User: The target is a pentatricopeptide repeat-containing protein from Pentapetalae: MKADKIWKFSSFLCIMEHYANRGDIHNSEKMFHRMRQAGYVSRARPYQTLLQAYINAKAPAYGIRERMKADNIFPNKSFAGQLAQVDAFRKTAVSDLLD

The starting design is a 94-residue minibinder: SEEEEEEEELEELLEEVGEEEVEKIMKSEAEIYEELLKMSPKDFKKVMKLIVKQVDDKEILVAMRKFLRIVRKEHPEYAEEVKEVIKMIRKKLQ

Folding the sequences together gives this model.
């Protein structure tokens, strides 16, 4: 039973990482939502994977800190680095226009 | 034989965790395979290999092989890729 939940968490994460590595924000967010519905987002790893999708897409992650706070996810040093990278995309001329 | 093993495994799960929890587990598994079948054959193989690499539970590996045999029959466009993933699973089951 525990092994079953572990492999399903790992499987969802593998699929999400596939999309994240390609910068596919739409499908990464879709998989994140499915993981959330299944109760798998109480850990930092799904948020880190989601941030990687935004980094690879060079796109801002609007509202991500509020979402993390709502799920009681607080960044460590590596995670904070990912947040800093997406913050840089918010400050581009394009990101400022997409308010 | 495979059908008999599958039914015995399901009965054991129902006895252990209750019917409602087993239904949620089966639904999540279906969602995983639904997403995999949306991928190109090349991406399907890549992601399936990553999943199999992380799985050490033999009962789960047997279930994955059973699914892949169905994919091979019903989705010929995946046949070569499925063959490679099944080979990996068989090696882990040894």
């Amino acid at each position: 039973m525990k092994a079953d939940k572990i492999w399903k968490f790992s499987s969802f994460l593998c699929i999400m990482e596939h999309y994240a590595n390609r910068g596919d924000i739409h499908n990464s967010e879709k998989m994140f939502h499915r993981m959330r519905q299944a109760g798998y987002v109480s850990r930092a790893r799904p948020y880190q994977t989601l941030l990687q999708a935004y980094i690879n897409a060079k796109a801002p992650a609007y509202g991500i800190r509020e979402r993390m706070k709502a799920d009681n996810i607080f960044p460590n040093k590596s995670f904070a680095g990912q947040l800093a990278q997406v913050d840089a995309f918010r400050k581009t001329a394009v990101s400022d226009l997409l308010d | 034989s495979e059908e008999e093993e599958e039914e015995e495994e399901l009965e054991e799960l129902l006895e252990e965790v209750g019917e409602e929890e087993v239904e949620k587990i089966m639904k999540s598994e279906a969602e995983i395979y639904e997403e995999l079948l949306k991928m190109s054959p090349k991406d399907f193989k890549k992601v399936m290999k990553l999943i199999v690499k992380q799985v050490d539970d033999k009962e789960i590996l047997v279930a994955m092989r059973k699914f892949l045999r169905i994919v091979r029959k019903e989705h010929p466009e995946y046949a070569e890729e499925v063959k490679e993933v099944i080979k990996m699973i068989r090696k882990k089951l040894q």

Where do they meet?

Expert: The binder's helices 2, 3 and 4 and adjoining loops cover a helical surface of the target. There the target offers hydrophobic W7, F12, C14, I15 and M31, along with charged D4, K8, R22 and R34. All structures and outcomes here come from computed predictions and comparisons between them, not from measurements.

User: The binder's E31, in helix 2, only grazes target F12 and R34. Does E31Y cost us any predicted binding?

Expert: No cost; predicted binding holds. Y31 rests against target F12, M31 and R34 and hydrogen-bonds to R34, but the pose shifts and binder I25 and S28 lose their contacts. Gains and losses may cancel. The starting design remains the parent sequence, meaning the best so far, on which each mutant is built.

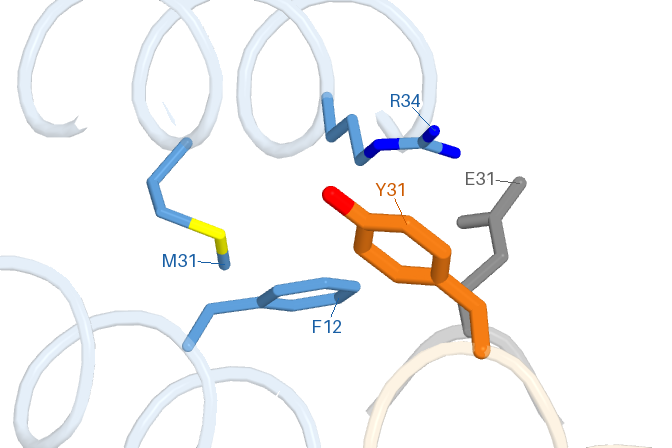
E31Y beside target F12, M31 and R34, with the old side chain gray, the new one orange and target residues blue. Here and below, any dashes link polar atoms that lie close in one sampled model; the discussion ignores those that don't recur across predictions.

User: In helix 2, I25 touches target K8 and shares a backbone hydrogen bond with it. In helix 3, I51 lies against target S11 and C14. What happens if we go with I25R, E31I and I51H?

Expert: Predicted binding gets weaker, and the mutant has no reliable pose. A polar histidine may suit I51's place poorly, but the three effects cannot be separated. None is kept.

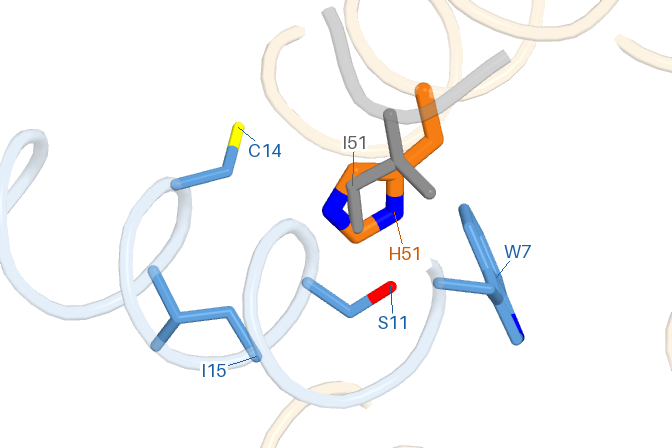
I51H with target W7, S11, C14 and I15.

User: V47, in helix 3, nestles against target C14, I15 and H18. What verdict would you give V47F?

Expert: Unfavourable; predicted binding goes down. The binder's placement becomes uncertain, perhaps because a phenyl ring is too large for a space that valine fits. V47 stays.

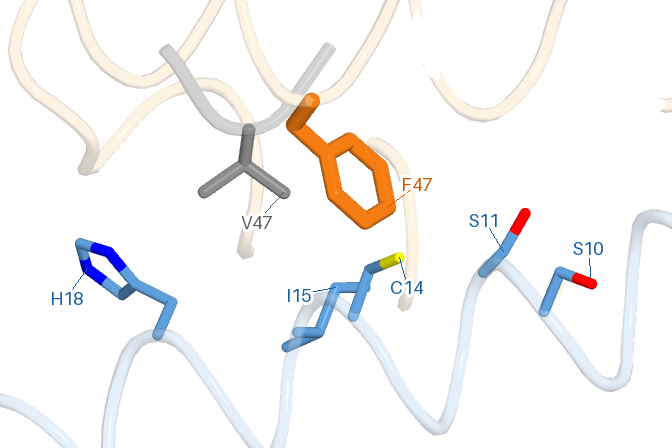
V47F with target S10, S11, C14, I15 and H18.

User: K58, in helix 4, makes no consistent contact with the target. Is binding preserved in the K58R mutant?

Expert: Preserved and improved, in the prediction. R58 makes no consistent contact either, but the pose shifts. Binder S28 leaves target F12 and gains a hydrogen bond to D4 and a backbone one to K8. Binder I25 loses target K8, and binder E29 nears the like-charged target D4. The contacts do not explain how arginine causes this. K58R joins the parent sequence.

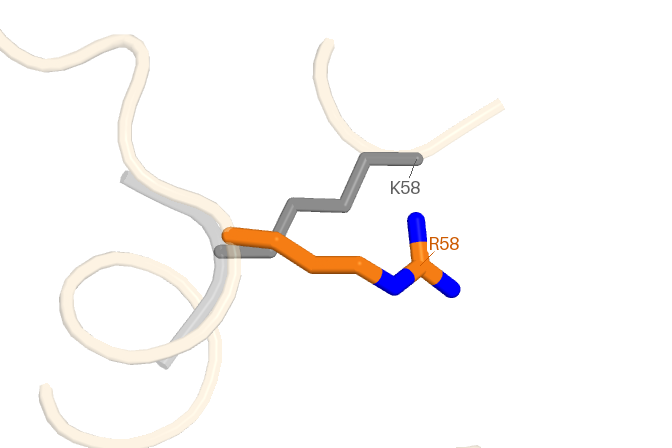
K58R, with no target residue near enough to draw.

User: Along helix 2, E31 now leans on target F12 and R34, I32 on target W7, K8, S11 and F12, and L36 on target I15. Estimate whether E31P with I32V and L36W improves, impairs or maintains binding.

Expert: It likely impairs it, by a large predicted margin, and no dependable pose emerges. Tryptophan might crowd target I15, though this mutant isolates no single edit. The parent sequence stands.

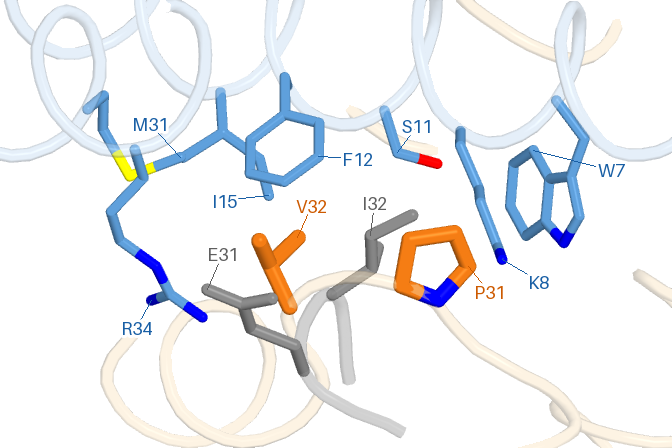
I32V and E31P with target W7, K8, S11, F12, I15, M31 and R34.

User: S28, in helix 2, has those hydrogen bonds to target D4 and K8. Does S28K cost us anything?

Expert: Yes, some predicted binding is lost. K28 forms a salt bridge with target D4, and binder E31 forms one with target K8, but serine's hydrogen bonds disappear. Exposed charge pairs may be a poor trade for that close polar fit. S28 is retained.

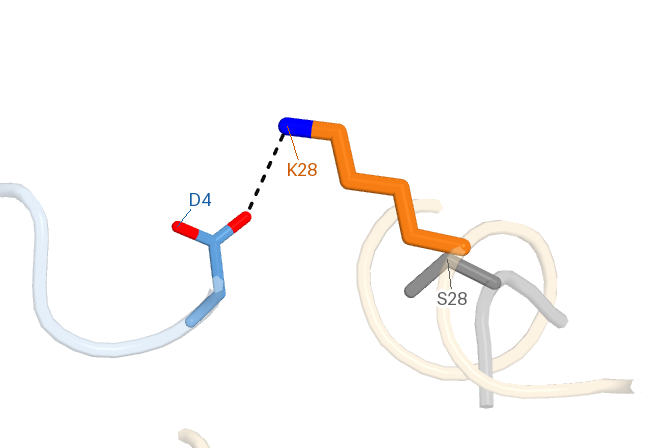
S28K beside target D4.

User: E31 meets target F12 and R34, while binder I32 and I51 both touch target W7 and S11. What happens with E31Y, I32E and I51K together?

Expert: Predicted binding gets much weaker, with no trustworthy pose. E31Y alone is neutral on the starting design, so suspicion falls on the two charges placed in hydrophobic packing, where shedding water is costly. The mutant is dropped.

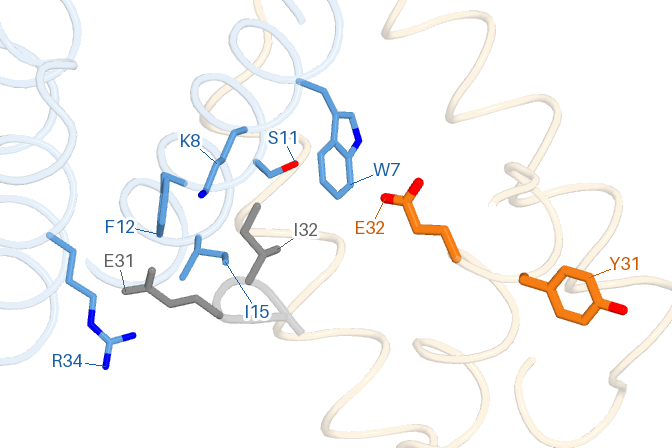
I32E and E31Y, laid onto the parent sequence's pose, with target W7, K8, S11, F12, I15 and R34.

User: Y33, in helix 2, now just brushes target W7. What is your verdict on Y33H?

Expert: Strongly unfavourable; predicted binding falls a long way, and the binder cannot be placed with confidence. So light a contact does not explain the drop. Tyrosine may support the binder's own packing near target W7 in a way the smaller histidine cannot. Y33 stays.

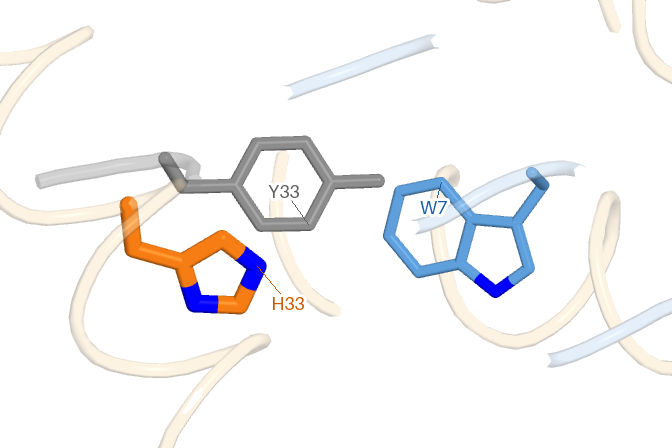
Y33H beside target W7.

User: E35, in helix 2, lies along target I15, M31 and R34 and forms a salt bridge with R34. I51 touches target W7, S11 and C14, and I60, in helix 4, touches target A3 and W7. Is binding preserved with E35W, I51M and I60L?

Expert: No, it is predicted to be greatly reduced, and the pose is unresolved. Tryptophan cannot make the salt bridge, and the other edits reshape side chains beside target W7. Any of these could contribute, and none is carried forward.

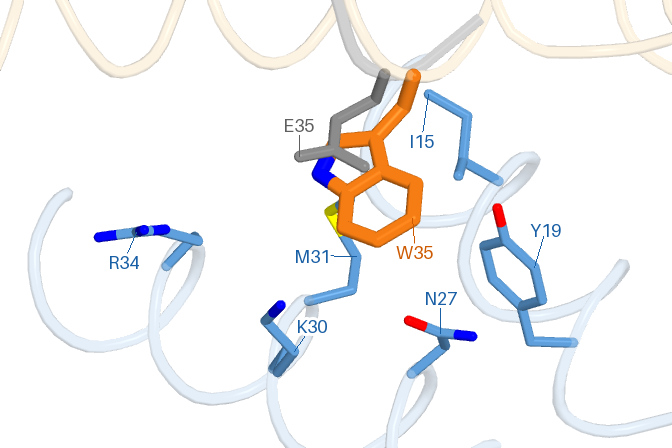
E35W with target I15, Y19, N27, K30, M31 and R34.

User: L36 rests on target I15. Estimate whether L36M improves, impairs or maintains binding.

Expert: It likely impairs it, going by the prediction. M36 still meets target I15, and binder D57 gains contact with target A3, so the contacts offer no clear cause. Branched leucine may fill the space better than flexible methionine. L36 remains.

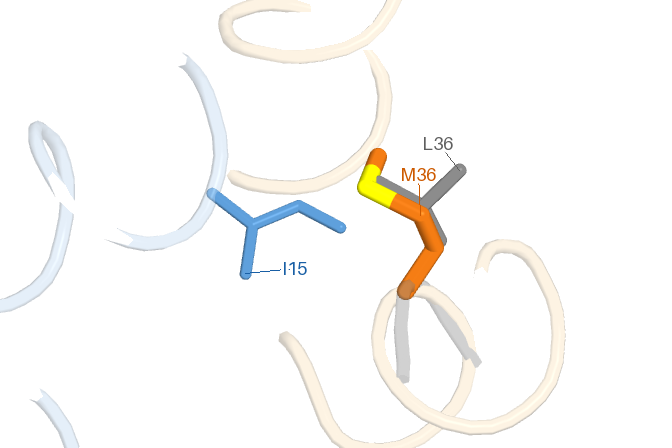
L36M beside target I15.

User: I32 sits against target W7, K8, S11 and F12. Does I32V alone cost us anything?

Expert: No, it gains predicted binding. V32 keeps target W7, S11 and F12 but releases K8, which now touches binder E31 and forms a salt bridge with it. Trimming one carbon may ease the fit while keeping it hydrophobic. I32V enters the parent sequence, and the earlier triple mutant's loss now points to E31P, L36W or the combination.

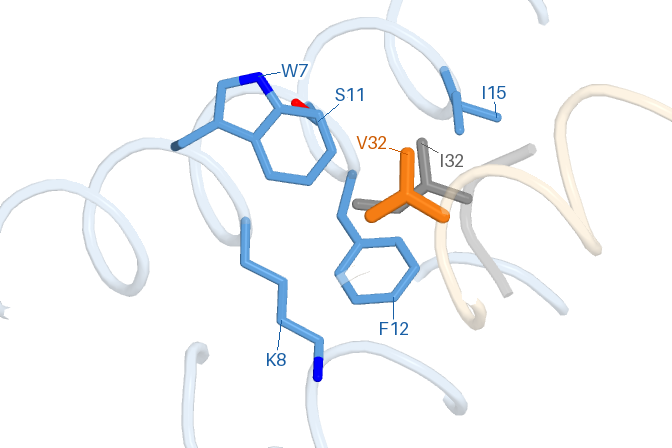
I32V with target W7, K8, S11, F12 and I15.

User: K24, in helix 2, has no lasting contact with the target. What happens if we go with K24R?

Expert: Nothing really; predicted binding is roughly unchanged. R24 keeps the positive charge and likewise finds no steady partner, which probably accounts for the result. The parent sequence is unchanged.

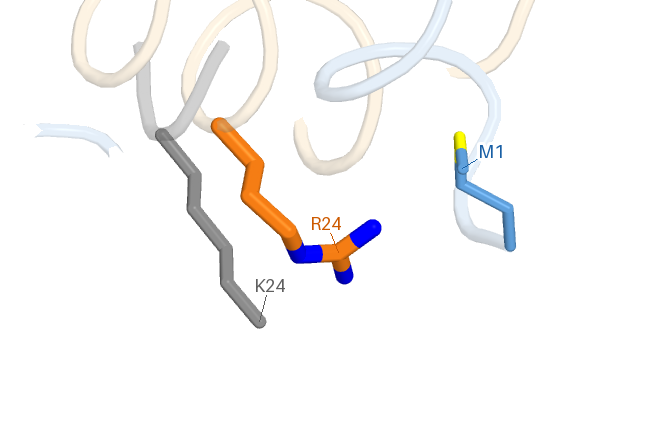
K24R with target M1.

User: Next to K24, I25 now only skims target D4, while E31 has its salt bridge with target K8. What verdict would you give K24R, I25M and E31P together?

Expert: Favourable; predicted binding goes up. R24 grazes target D4, M25 has no stable contact, and P31 lightly touches target F12 and R34. Target K8 loses the salt bridge and its backbone hydrogen bond with binder S28. However, binder E35 gains packing on target I15, and two like-charge pairs separate: binder E29 from target D4, and binder K38 from target R34.

Proline often bends a helix and might reseat this one with less repulsion, but no edit can take the credit alone. All three join the parent sequence.

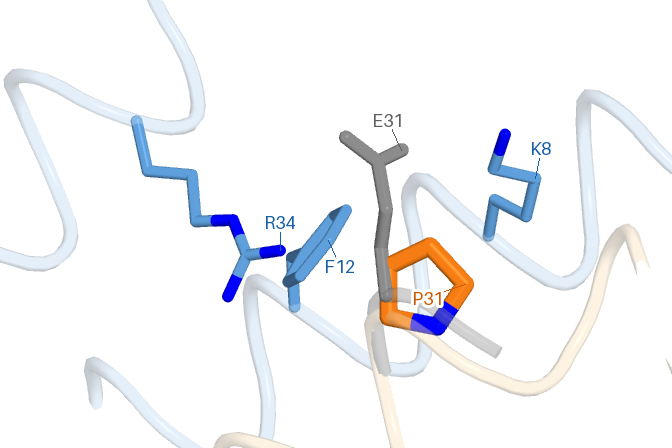
E31P with target K8, F12 and R34.

User: V55, in the loop after helix 3, makes glancing contact with target W7. Is binding preserved in the V55Y mutant?

Expert: No, predicted binding is sharply reduced. Y55 lies against target K8 and hydrogen-bonds to its backbone and to target S11. Binder E35 and Q54 also gain contacts with target Y19 and S10, respectively. The pose shifts, however, suggesting that the ring makes room by pushing the binder into a poorer overall fit. V55 stays.

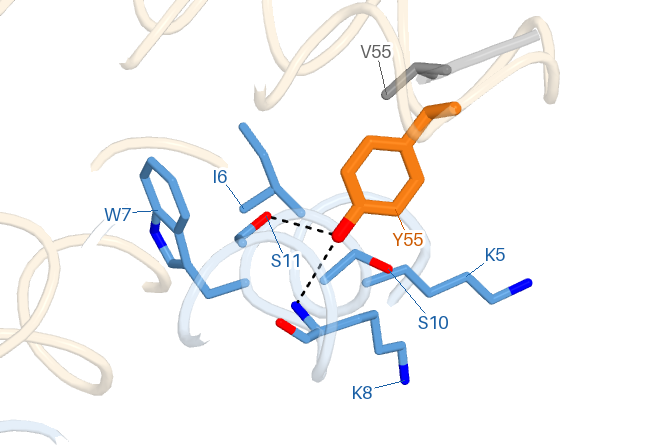
V55Y with target K5, I6, W7, K8, S10 and S11.

User: I60 presses against target A3 and W7. Estimate whether I60Y improves, impairs or maintains binding.

Expert: It is predicted to impair it severely. Y60 still touches target W7, and trades target A3 for packing and a hydrogen bond with D4. A compact aliphatic side chain probably suits this corner better than a long ring with a polar tip. I60 is kept.

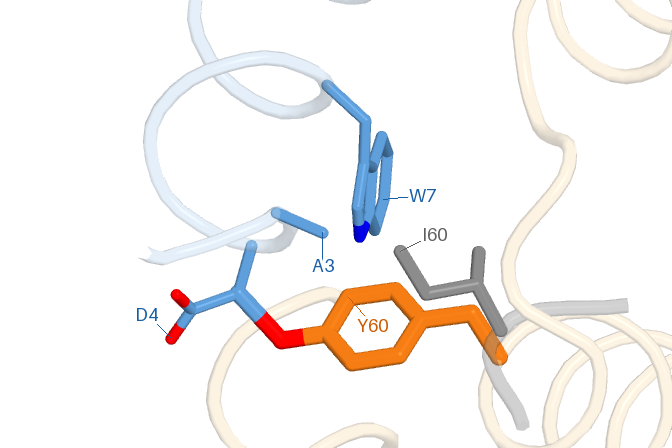
I60Y with target A3, D4 and W7.

User: E29, in helix 2, lies against target W7. E35 holds target I15, M31 and R34, and E59, in helix 4, has no regular target contact. Do E29V, E35N and E59D cost us anything?

Expert: Yes, much predicted binding is lost, and no convincing pose remains. Shorter, uncharged asparagine cannot reproduce E35's salt bridge with target R34. That is a plausible cause, although the other edits may matter too. The parent sequence stands.

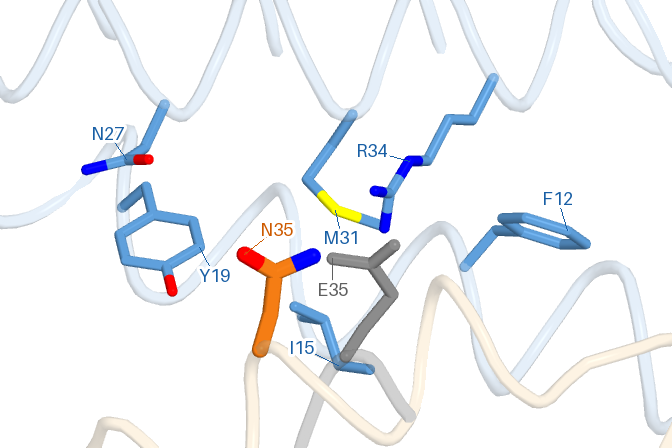
E35N with target F12, I15, Y19, N27, M31 and R34.

User: Q54, in helix 3, brushes target S10 and C14, loop residue D57 just reaches target A3, and E59 has no steady target partner. What happens with Q54K, D57N and E59K?

Expert: Predicted binding is roughly unchanged. K54 settles against target C14, N57 still grazes target A3, and K59 finds no lasting contact. These peripheral positions seem to tolerate a joint shift toward positive charge. The edits are not adopted.

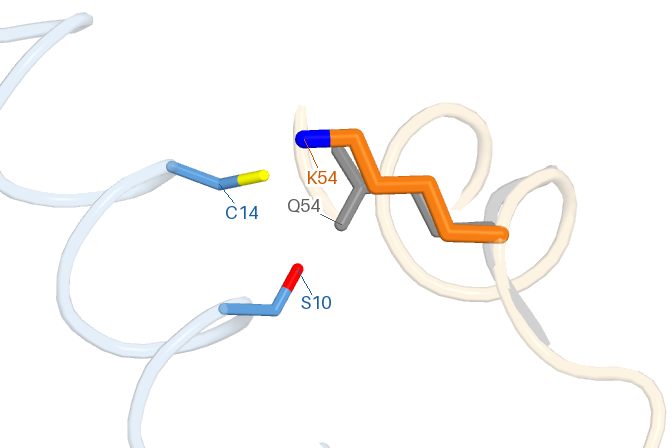
Q54K with target S10 and C14.

User: Which design is best overall?

Expert: The one carrying K24R, I25M, E31P, I32V and K58R. It is predicted to bind far better than the start, with a confidently modelled interface.

Its sequence is: SEEEEEEEELEELLEEVGEEEVERMMKSEAPVYEELLKMSPKDFKKVMKLIVKQVDDREILVAMRKFLRIVRKEHPEYAEEVKEVIKMIRKKLQ

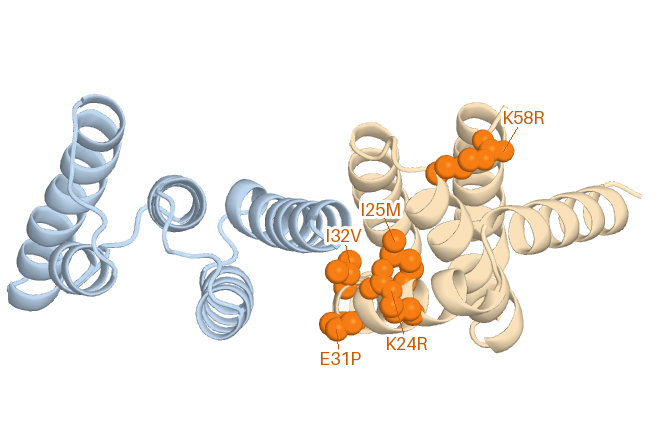
The whole final complex, with the target pale blue, the binder pale orange and side chains that differ from the start as orange spheres.

User: What does this target want from a binder?

Expert: The predictions favour closely fitted hydrophobic side chains of modest size. Binder V32, I51, I60 and M64, together with E29, surround target W7, while binder L36, M39 and V47 cover target I15, the last two also reaching H18. Valine is preferred to isoleucine at binder position 32, leucine to methionine at 36, and tyrosine to histidine at 33.

Around that patch, the favoured design pairs acids with the target's arginines: binder E34 and E35 with target R34, and binder D43 with target R22. E35 also packs against target I15 and M31 and looks worth keeping, though it is only replaced alongside other edits. Binder positions 24 and 31 allow more freedom, as do 54, 57 and 59 when changed together.

The predictions argue against aromatic bulk at binder positions 47, 55 and 60, against lysine at 28 and, less directly, against charges at 32 and 51. They favour preserving the fit around target W7 and I15, since a mutant can add hydrogen bonds or salt bridges and still lose predicted binding.